# Reading a minibinder interface on a DOMON-like protein

The target is a DOMON-like domain-containing protein from Pseudomonadota.

Target sequence: MSVIVLQPHPATPCAAIHRFQVRAGLDPSGRLALGYAVEGDIDGLLIPAPAAPGRADGLWRQTCCEAFLARPGLPGYLEFNFSPCGAWAAYRFRAYRAGMAVAEPAQPPLVQVHRTPYRLALSATVELRGLVPEPAGTGYRMALSAVVEDRDGGLSYWALAHPPGRPDFHHDHGFALVLSPSHP

Starting binder: MVKLTKKQFLTLLFMLAFIGSKEEALSFVKSIEEQGQNKMAKVLKEVIEKYKDSDKVNITFEELKEYLED

This is the structural model for those sequences.
């Protein structure tokens, strides 16, 4: 189980957040499991209220956890968005921000959220089988990120790695995590 | 005994990685119930009962694995 600390983009600090961690794991059958945890003054953030689960677009306009997956040596990638309200979205891209289409997981991702005054946690489990071919012996290059809205309406951008310049979660430099199945 | 699907099992496991106190685990049960995930809530309640003499929990993969459907 890989543990990652997300970094705020230098142009968008957020004083309410002390630490932002993500845990990621991939089982041999192609289930991706993610755990995001924000520690800090959660009441200083705008967190979408719980709602009926389901697919929705535009989740990144509010606080939203994200994961991007690419196969090494292949063009294109998948993007998943998970809202603290329980909604999710999945897209595929043929290249950097190009050829976008809706991705259809075999079953809806399961999203679970827990909030206290000092921690917001979100876990998501996604079935990847049917979304990507299962090539032998390789895993994924991953980018992990989040958009966080504070109570003043400011957005901060959090990622494993940030390219130079403006926030850009789709940039290849951010795909800095290699994730392999727990069982070869 | 209530059994979890593999998706429910992984979702619970990855959330529990952030929880070390019984109080927080019980609070998480309420969150799960509020989100309509009654099987996951029932399983977590049963696992927490194993810690009745402690204010801490250390819920492991091996403890949770018992509830995983085959």
């Amino acid at each position: 189980m890989s543990v990652i600390v997300l970094q705020p983009h230098p142009a968008t600090p957020c004083a309410a957040i002390h630490r932002f961690q993500v845990r990621a794991g991939l089982d041999p059958s192609g289930r991706l499991a993610l755990g995001y945890a924000v520690e800090g003054d959660i009441d200083g953030l705008l967190i979408p209220a719980p709602a009926a689960p389901g697919r929705a677009d535009g989740l990144w306009r509010q606080t939203c956890c994200e994961a991007f997956l690419a196969r090494p040596g292949l063009p294109g990638y998948l993007e998943f968005n998970f809202s603290p309200c329980g909604a999710w979205a999945a897209y595929r891209f043929r290249a950097y921000r190009a050829g976008m289409a809706v991705a259809e997981p075999a079953q809806p991702p399961l999203v679970q959220v827990h909030r206290t005054p000092y921690r917001l946690a979100l876990s998501a489990t996604v079935e990847l089988r049917g979304l990507v071919p299962e090539p032998a012996g390789t895993g994924y290059r991953m980018a992990l990120s989040a958009v966080v809205e504070d109570r003043d309406g400011g957005l901060s951008y959090w990622a494993l790695a940030h390219p130079p310049g403006r926030p850009d979660f789709h940039h290849d430099h951010g795909f800095a995590l290699v994730l392999s199945p727990s069982h070869p | 005994m209530v059994k979890l699907t593999k998706k429910q099992f992984l979702t619970l496991l990855f959330m529990l990685a952030f929880i070390g106190s019984k109080e927080e685990a019980l609070s998480f049960v309420k969150s799960i119930e509020e989100q309509g995930q009654n099987k996951m809530a029932k399983v977590l309640k049963e696992v927490i009962e194993k810690y009745k003499d402690s204010d801490k929990v250390n819920i492991t993969f091996e403890e949770l694995k018992e509830y995983l459907e085959d």

Every structure here, and every verdict on whether a mutation strengthens, weakens or preserves binding, is computed rather than measured.

## Helices 1 and 2 against the target's strands

Is complex formation predicted to be favoured or disfavoured by M15G? Disfavoured. In binder helix 1, M15 lies across the target's strand residues Q112 to H114 and A121 to S123. Glycine has no side chain to cover that surface and tends to loosen helices, either of which may explain why this variant cannot be placed reliably. The starting binder remains the parent sequence, the best so far and the one that receives the next mutation.

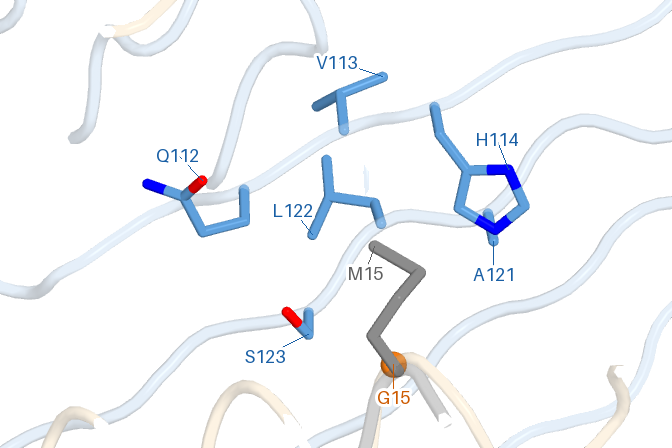
M15G beside target Q112 to H114 and A121 to S123, with the old side chain gray, the new one orange and target residues blue. The close-ups each come from a single predicted structure, whose polar contacts are dashed; the text counts only contacts that most of the models share.

With E24Y, does the binder become less sticky toward the target? Yes, it is predicted to be less sticky. E24, in binder helix 2, forms a salt bridge with target R119. Tyrosine lacks the negative charge for that pairing, a likely reason the variant has no dependable docked position.

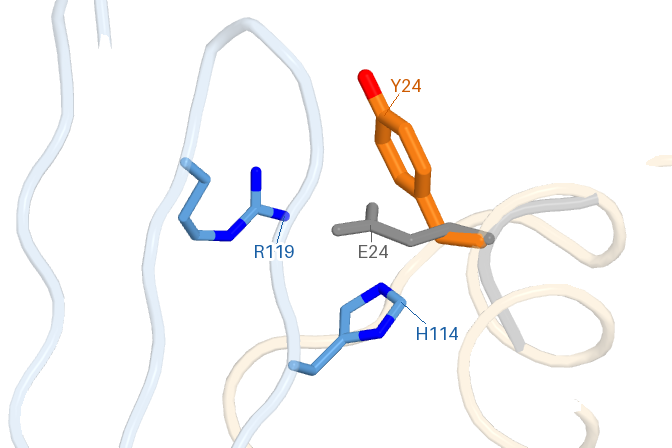
E24Y laid onto the parent's pose, near target H114 and R119.

Does E24K help or harm binding? It harms predicted binding. Lysine puts a positive charge where the binder's glutamate meets target R119, presumably exchanging attraction for repulsion. The bound arrangement is again uncertain, and the parent sequence keeps E24.

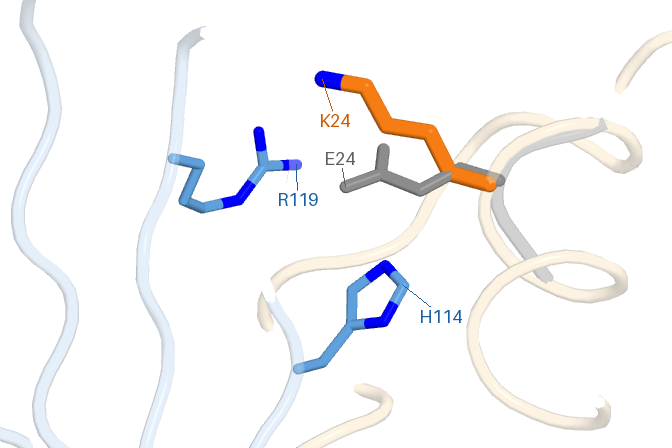
E24K overlaid on the parent's pose, with target H114 and R119.

How does Q8F change affinity for the target? It is predicted to raise it. Both side chains rest against target L110 from binder helix 1, but a nonpolar ring probably suits that leucine better than a polar amide does. Elsewhere, binder E24 gains contact with target T116, while binder K7 loses its hydrogen bond to the backbone of target P108. Q8F joins the parent sequence.

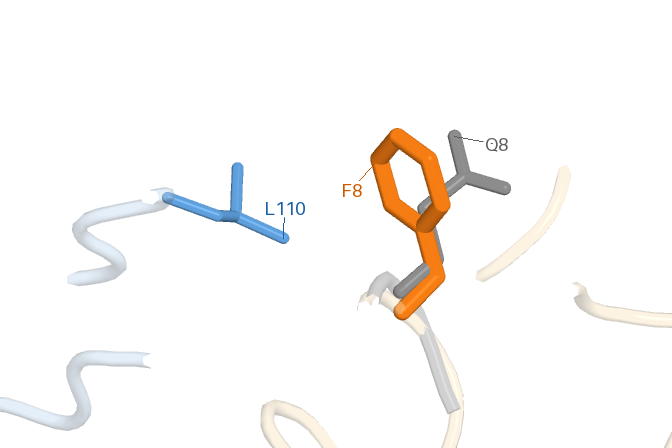
Q8F next to target L110.

Does I32Q favour or disfavour the complex? It strongly disfavours it in the prediction. I32, in binder helix 2, only grazes target Q112, yet with glutamine there is no trustworthy placement on the target. So light a contact does not explain the loss; perhaps a nonpolar residue here supports the binder's own fold. I32 stays.

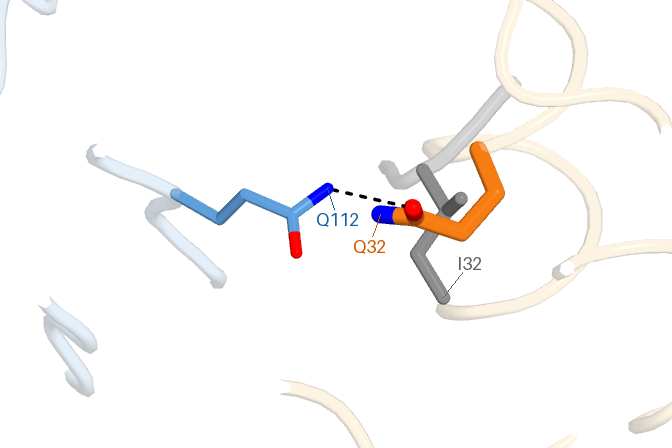
I32Q beside target Q112.

## Helix 4 and the target's chain end

Would F61Y make the binder less sticky? No, it is predicted to become far stickier. F61, in binder helix 4, has no lasting contact with the target, whereas tyrosine meets the target's last residue, P184. Binder K7 regains its hydrogen bond to the target's P108 backbone, and binder T11 and E24 settle against target S123 and H114, respectively. Since tyrosine adds only a hydroxyl, some of the benefit may come from better seating of the whole binder. F61Y is carried forward with Q8F.

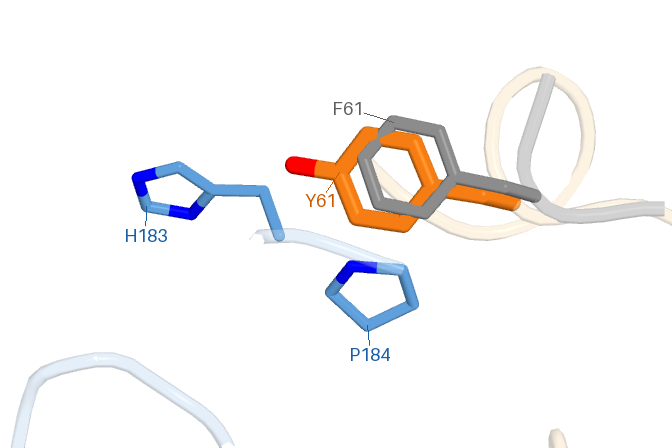
F61Y with target H183 and P184.

## Across the strand surface

Does F14L help binding, or harm it? It is expected to harm it greatly. From binder helix 1, F14 spreads over target M1, R23, A24, G25, A33 and L34. Leucine picks up target S123 but lets go of R23 to G25, suggesting that it cannot span the patch as a flat ring does. Binder T11 gains contact with target Q112, but binder K7 and L10 lose target T125, and the K7 hydrogen bond disappears. F14 is retained.

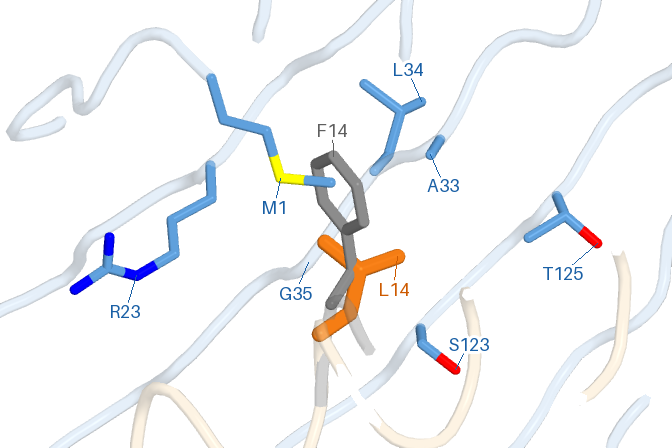
F14L among target M1, R23, A33, L34, G35, S123 and T125.

What does I32L do to affinity? It leaves predicted affinity about unchanged. Leucine sits more fully against target Q112 than isoleucine does, but its neighbours in binder helix 2 give ground: S31 fits less closely against target H114, and Q35 loses its packing with target Q112 and its hydrogen bond to the target's V111 backbone. These effects may cancel. Set beside I32Q, this suggests that nonpolar character matters more here than exact shape. The parent sequence keeps I32.

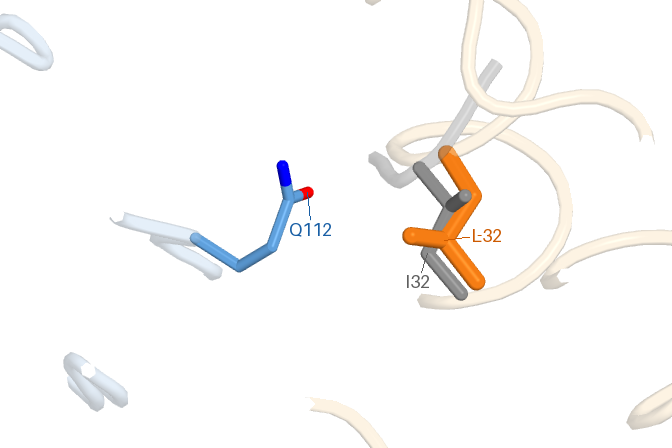
I32L next to target Q112.

Is formation of the complex favoured or disfavoured by S31Q? Disfavoured, by prediction. S31, in binder helix 2, nestles against target H114 and hydrogen-bonds to it. Glutamine keeps that bond and adds one to the backbone of target V113. However, binder E24 loses touch with target H114 and T116, and binder Q35 loses its bond to target V111. The longer side chain may disturb its neighbours more than its new bond is worth, and serine stays.

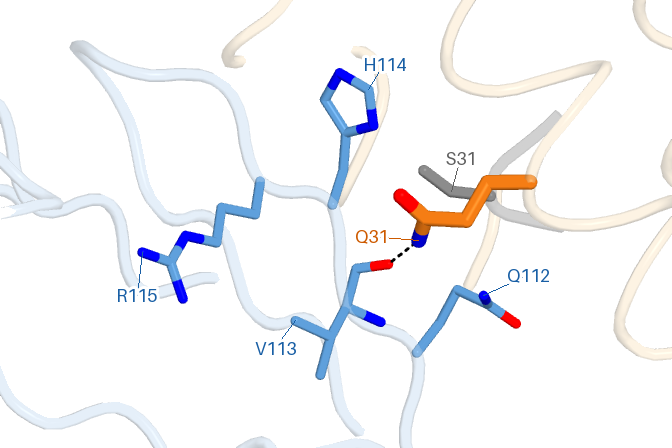
S31Q alongside target Q112, V113, H114 and R115.

With F8L, is the binder any less sticky? Yes, it is modelled as far less sticky. The binder's F8 ring leans on target L110, which leucine hardly reaches. As glutamine also ranks below phenylalanine, this helix 1 position seems to need both reach and a broad nonpolar face. F8 remains.

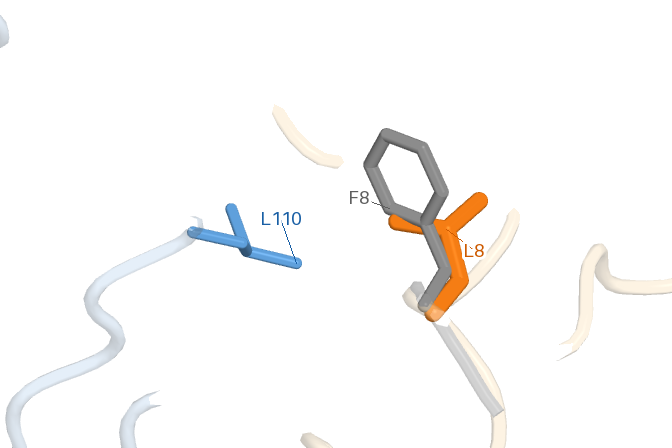
F8L beside target L110.

## The loop after helix 2

Is Q37N a help or a harm to binding? A help, the computation says. The binder's loop residue Q37 merely brushes target L110 and Q112, whereas asparagine forms a hydrogen bond with Q112. The same amide on a shorter arm probably lines up better and has less freedom to lose. Q37N enters the parent sequence.

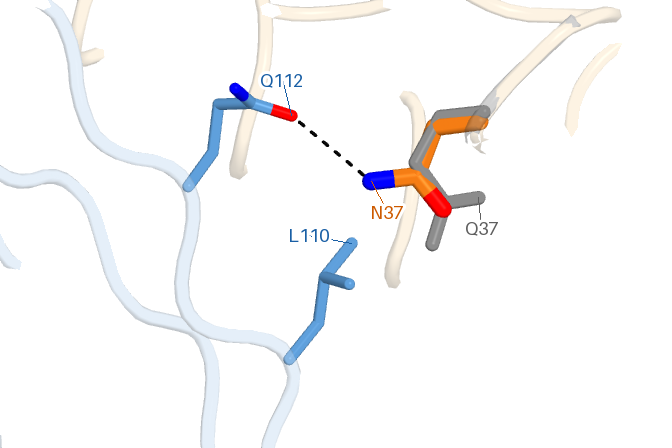
Q37N near target L110 and Q112.

## The contact faces of helices 1 and 2

How does F14M affect affinity? It lowers predicted affinity. In binder helix 1, methionine keeps target M1, R23, A33 and L34, and trades A24 and G25 for G35 and S123. Binder S27 and the F28 backbone gain hydrogen bonds to target H114. Meanwhile, binder T11 loses its packing with target S123 and its backbone bond to target T125, and binder E24 parts from target T116. As with leucine, the likely lesson is that an aliphatic chain cannot reproduce the ring's fit. F14 stays.

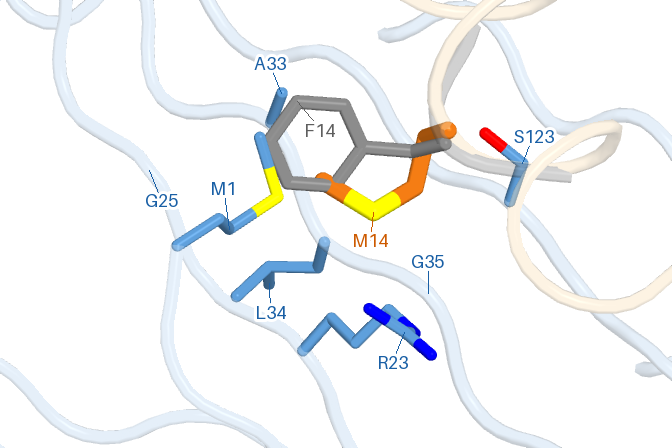
F14M among target M1, R23, G25, A33, L34, G35 and S123.

Would E24R favour or disfavour complex formation? It is predicted to disfavour it heavily. The binder's E24 now lies against target H114 and T116 as well as pairing with R119. Arginine would bring a bulky like charge toward that partner, and no reliable complex emerges. Tyrosine, lysine and arginine all remove the negative charge, which is probably their shared weakness. Glutamate is kept.

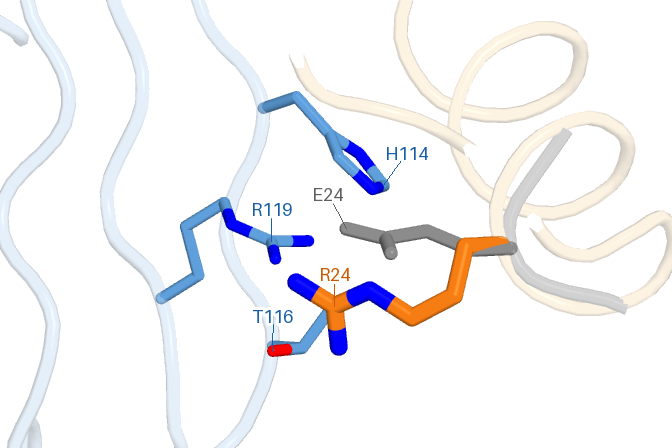
E24R laid onto the parent's pose, with target H114, T116 and R119.

Does F28S leave the binder less sticky? Yes, much less so in the prediction. F28, in binder helix 2, covers target Q112 and H114, whose flat amide and imidazole groups can lie well against an aromatic ring. Small, polar serine probably leaves a gap, and the variant's position on the target is unresolved. The parent sequence is unchanged.

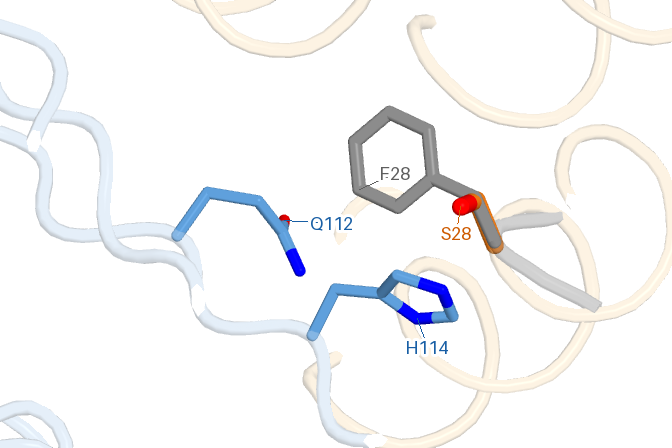
F28S overlaid on the parent's pose, beside target Q112 and H114.

Plainly put, does F18G help or harm? It severely harms modelled binding. F18, in binder helix 1, presses against target R23, G35, Y36 and A37, while its backbone hydrogen-bonds to target R119. Glycine retains only a faint touch on R23. Binder S27 gains a hydrogen bond to target H114, but packing is lost between binder T11 and target S123, and between binder E24 and target H114 and T116. The ring appears to anchor this part of the helix, and it stays.

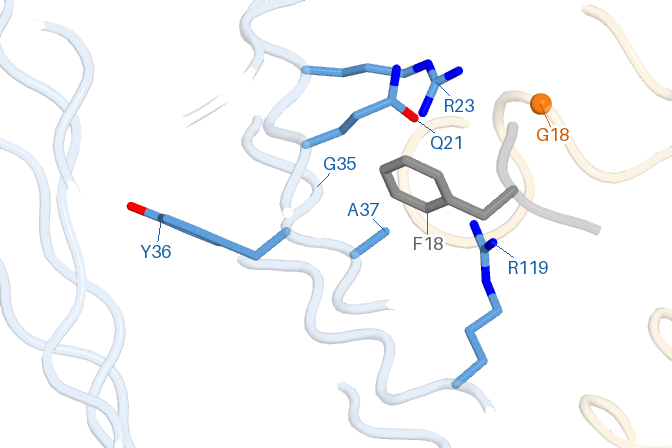
F18G with target Q21, R23, G35, Y36, A37 and R119.

How does T11Q change affinity? It is expected to lower it. T11, in binder helix 1, fits against target L110 and S123, hydrogen-bonding to S123 and T125 through its backbone and to T125 through its hydroxyl. Glutamine still bonds to both and reaches the backbone of target A124 and T125. Yet it gives up the close fit with S123 and its own backbone bond to T125, and binder L10 loses contact with that threonine. A compact residue probably lets the helix sit more snugly, and T11 is kept.

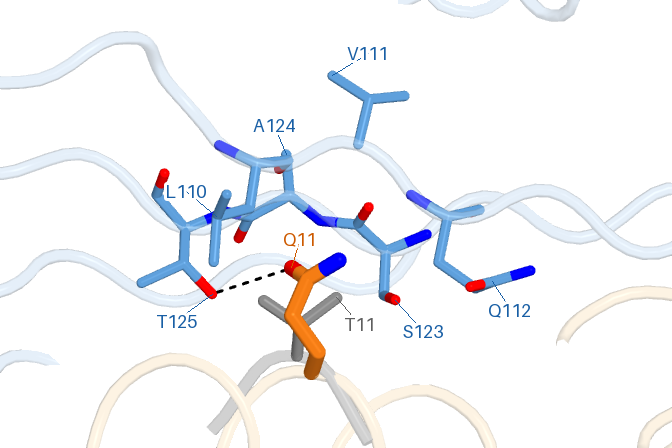
T11Q among target L110 to Q112 and S123 to T125.

## The whole interface

The best design carries Q8F+Q37N+F61Y. Its predicted binding is far better than that of the starting binder, and its interface is modelled with confidence.

Final binder: MVKLTKKFFLTLLFMLAFIGSKEEALSFVKSIEEQGNNKMAKVLKEVIEKYKDSDKVNITYEELKEYLED

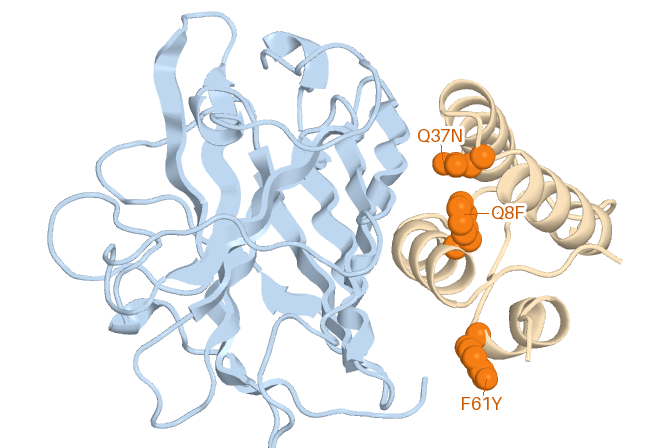
The final complex, with the target pale blue, the binder pale orange and the side chains of Q8F+Q37N+F61Y as orange spheres.

What does this target want from a binder? The predictions favour large nonpolar side chains laid across its strands: phenylalanine at binder positions 8, 14, 18 and 28, and methionine at 15. Binder position 32 accepts isoleucine or leucine, and position 61 does much better with tyrosine, near target P184, than with phenylalanine.

Around these, they favour well-placed polar groups on the binder: acidic E24 opposite target R119, compact T11 by target S123 and T125, small S31 at target H114, and N37 at target Q112. They argue against replacing the phenylalanines on the strands with smaller or aliphatic residues, stripping the side chain from position 15, removing the negative charge at 24, and putting glutamine at 32. They also discourage lengthening positions 11 and 31 to glutamine, even though it offers new hydrogen bonds.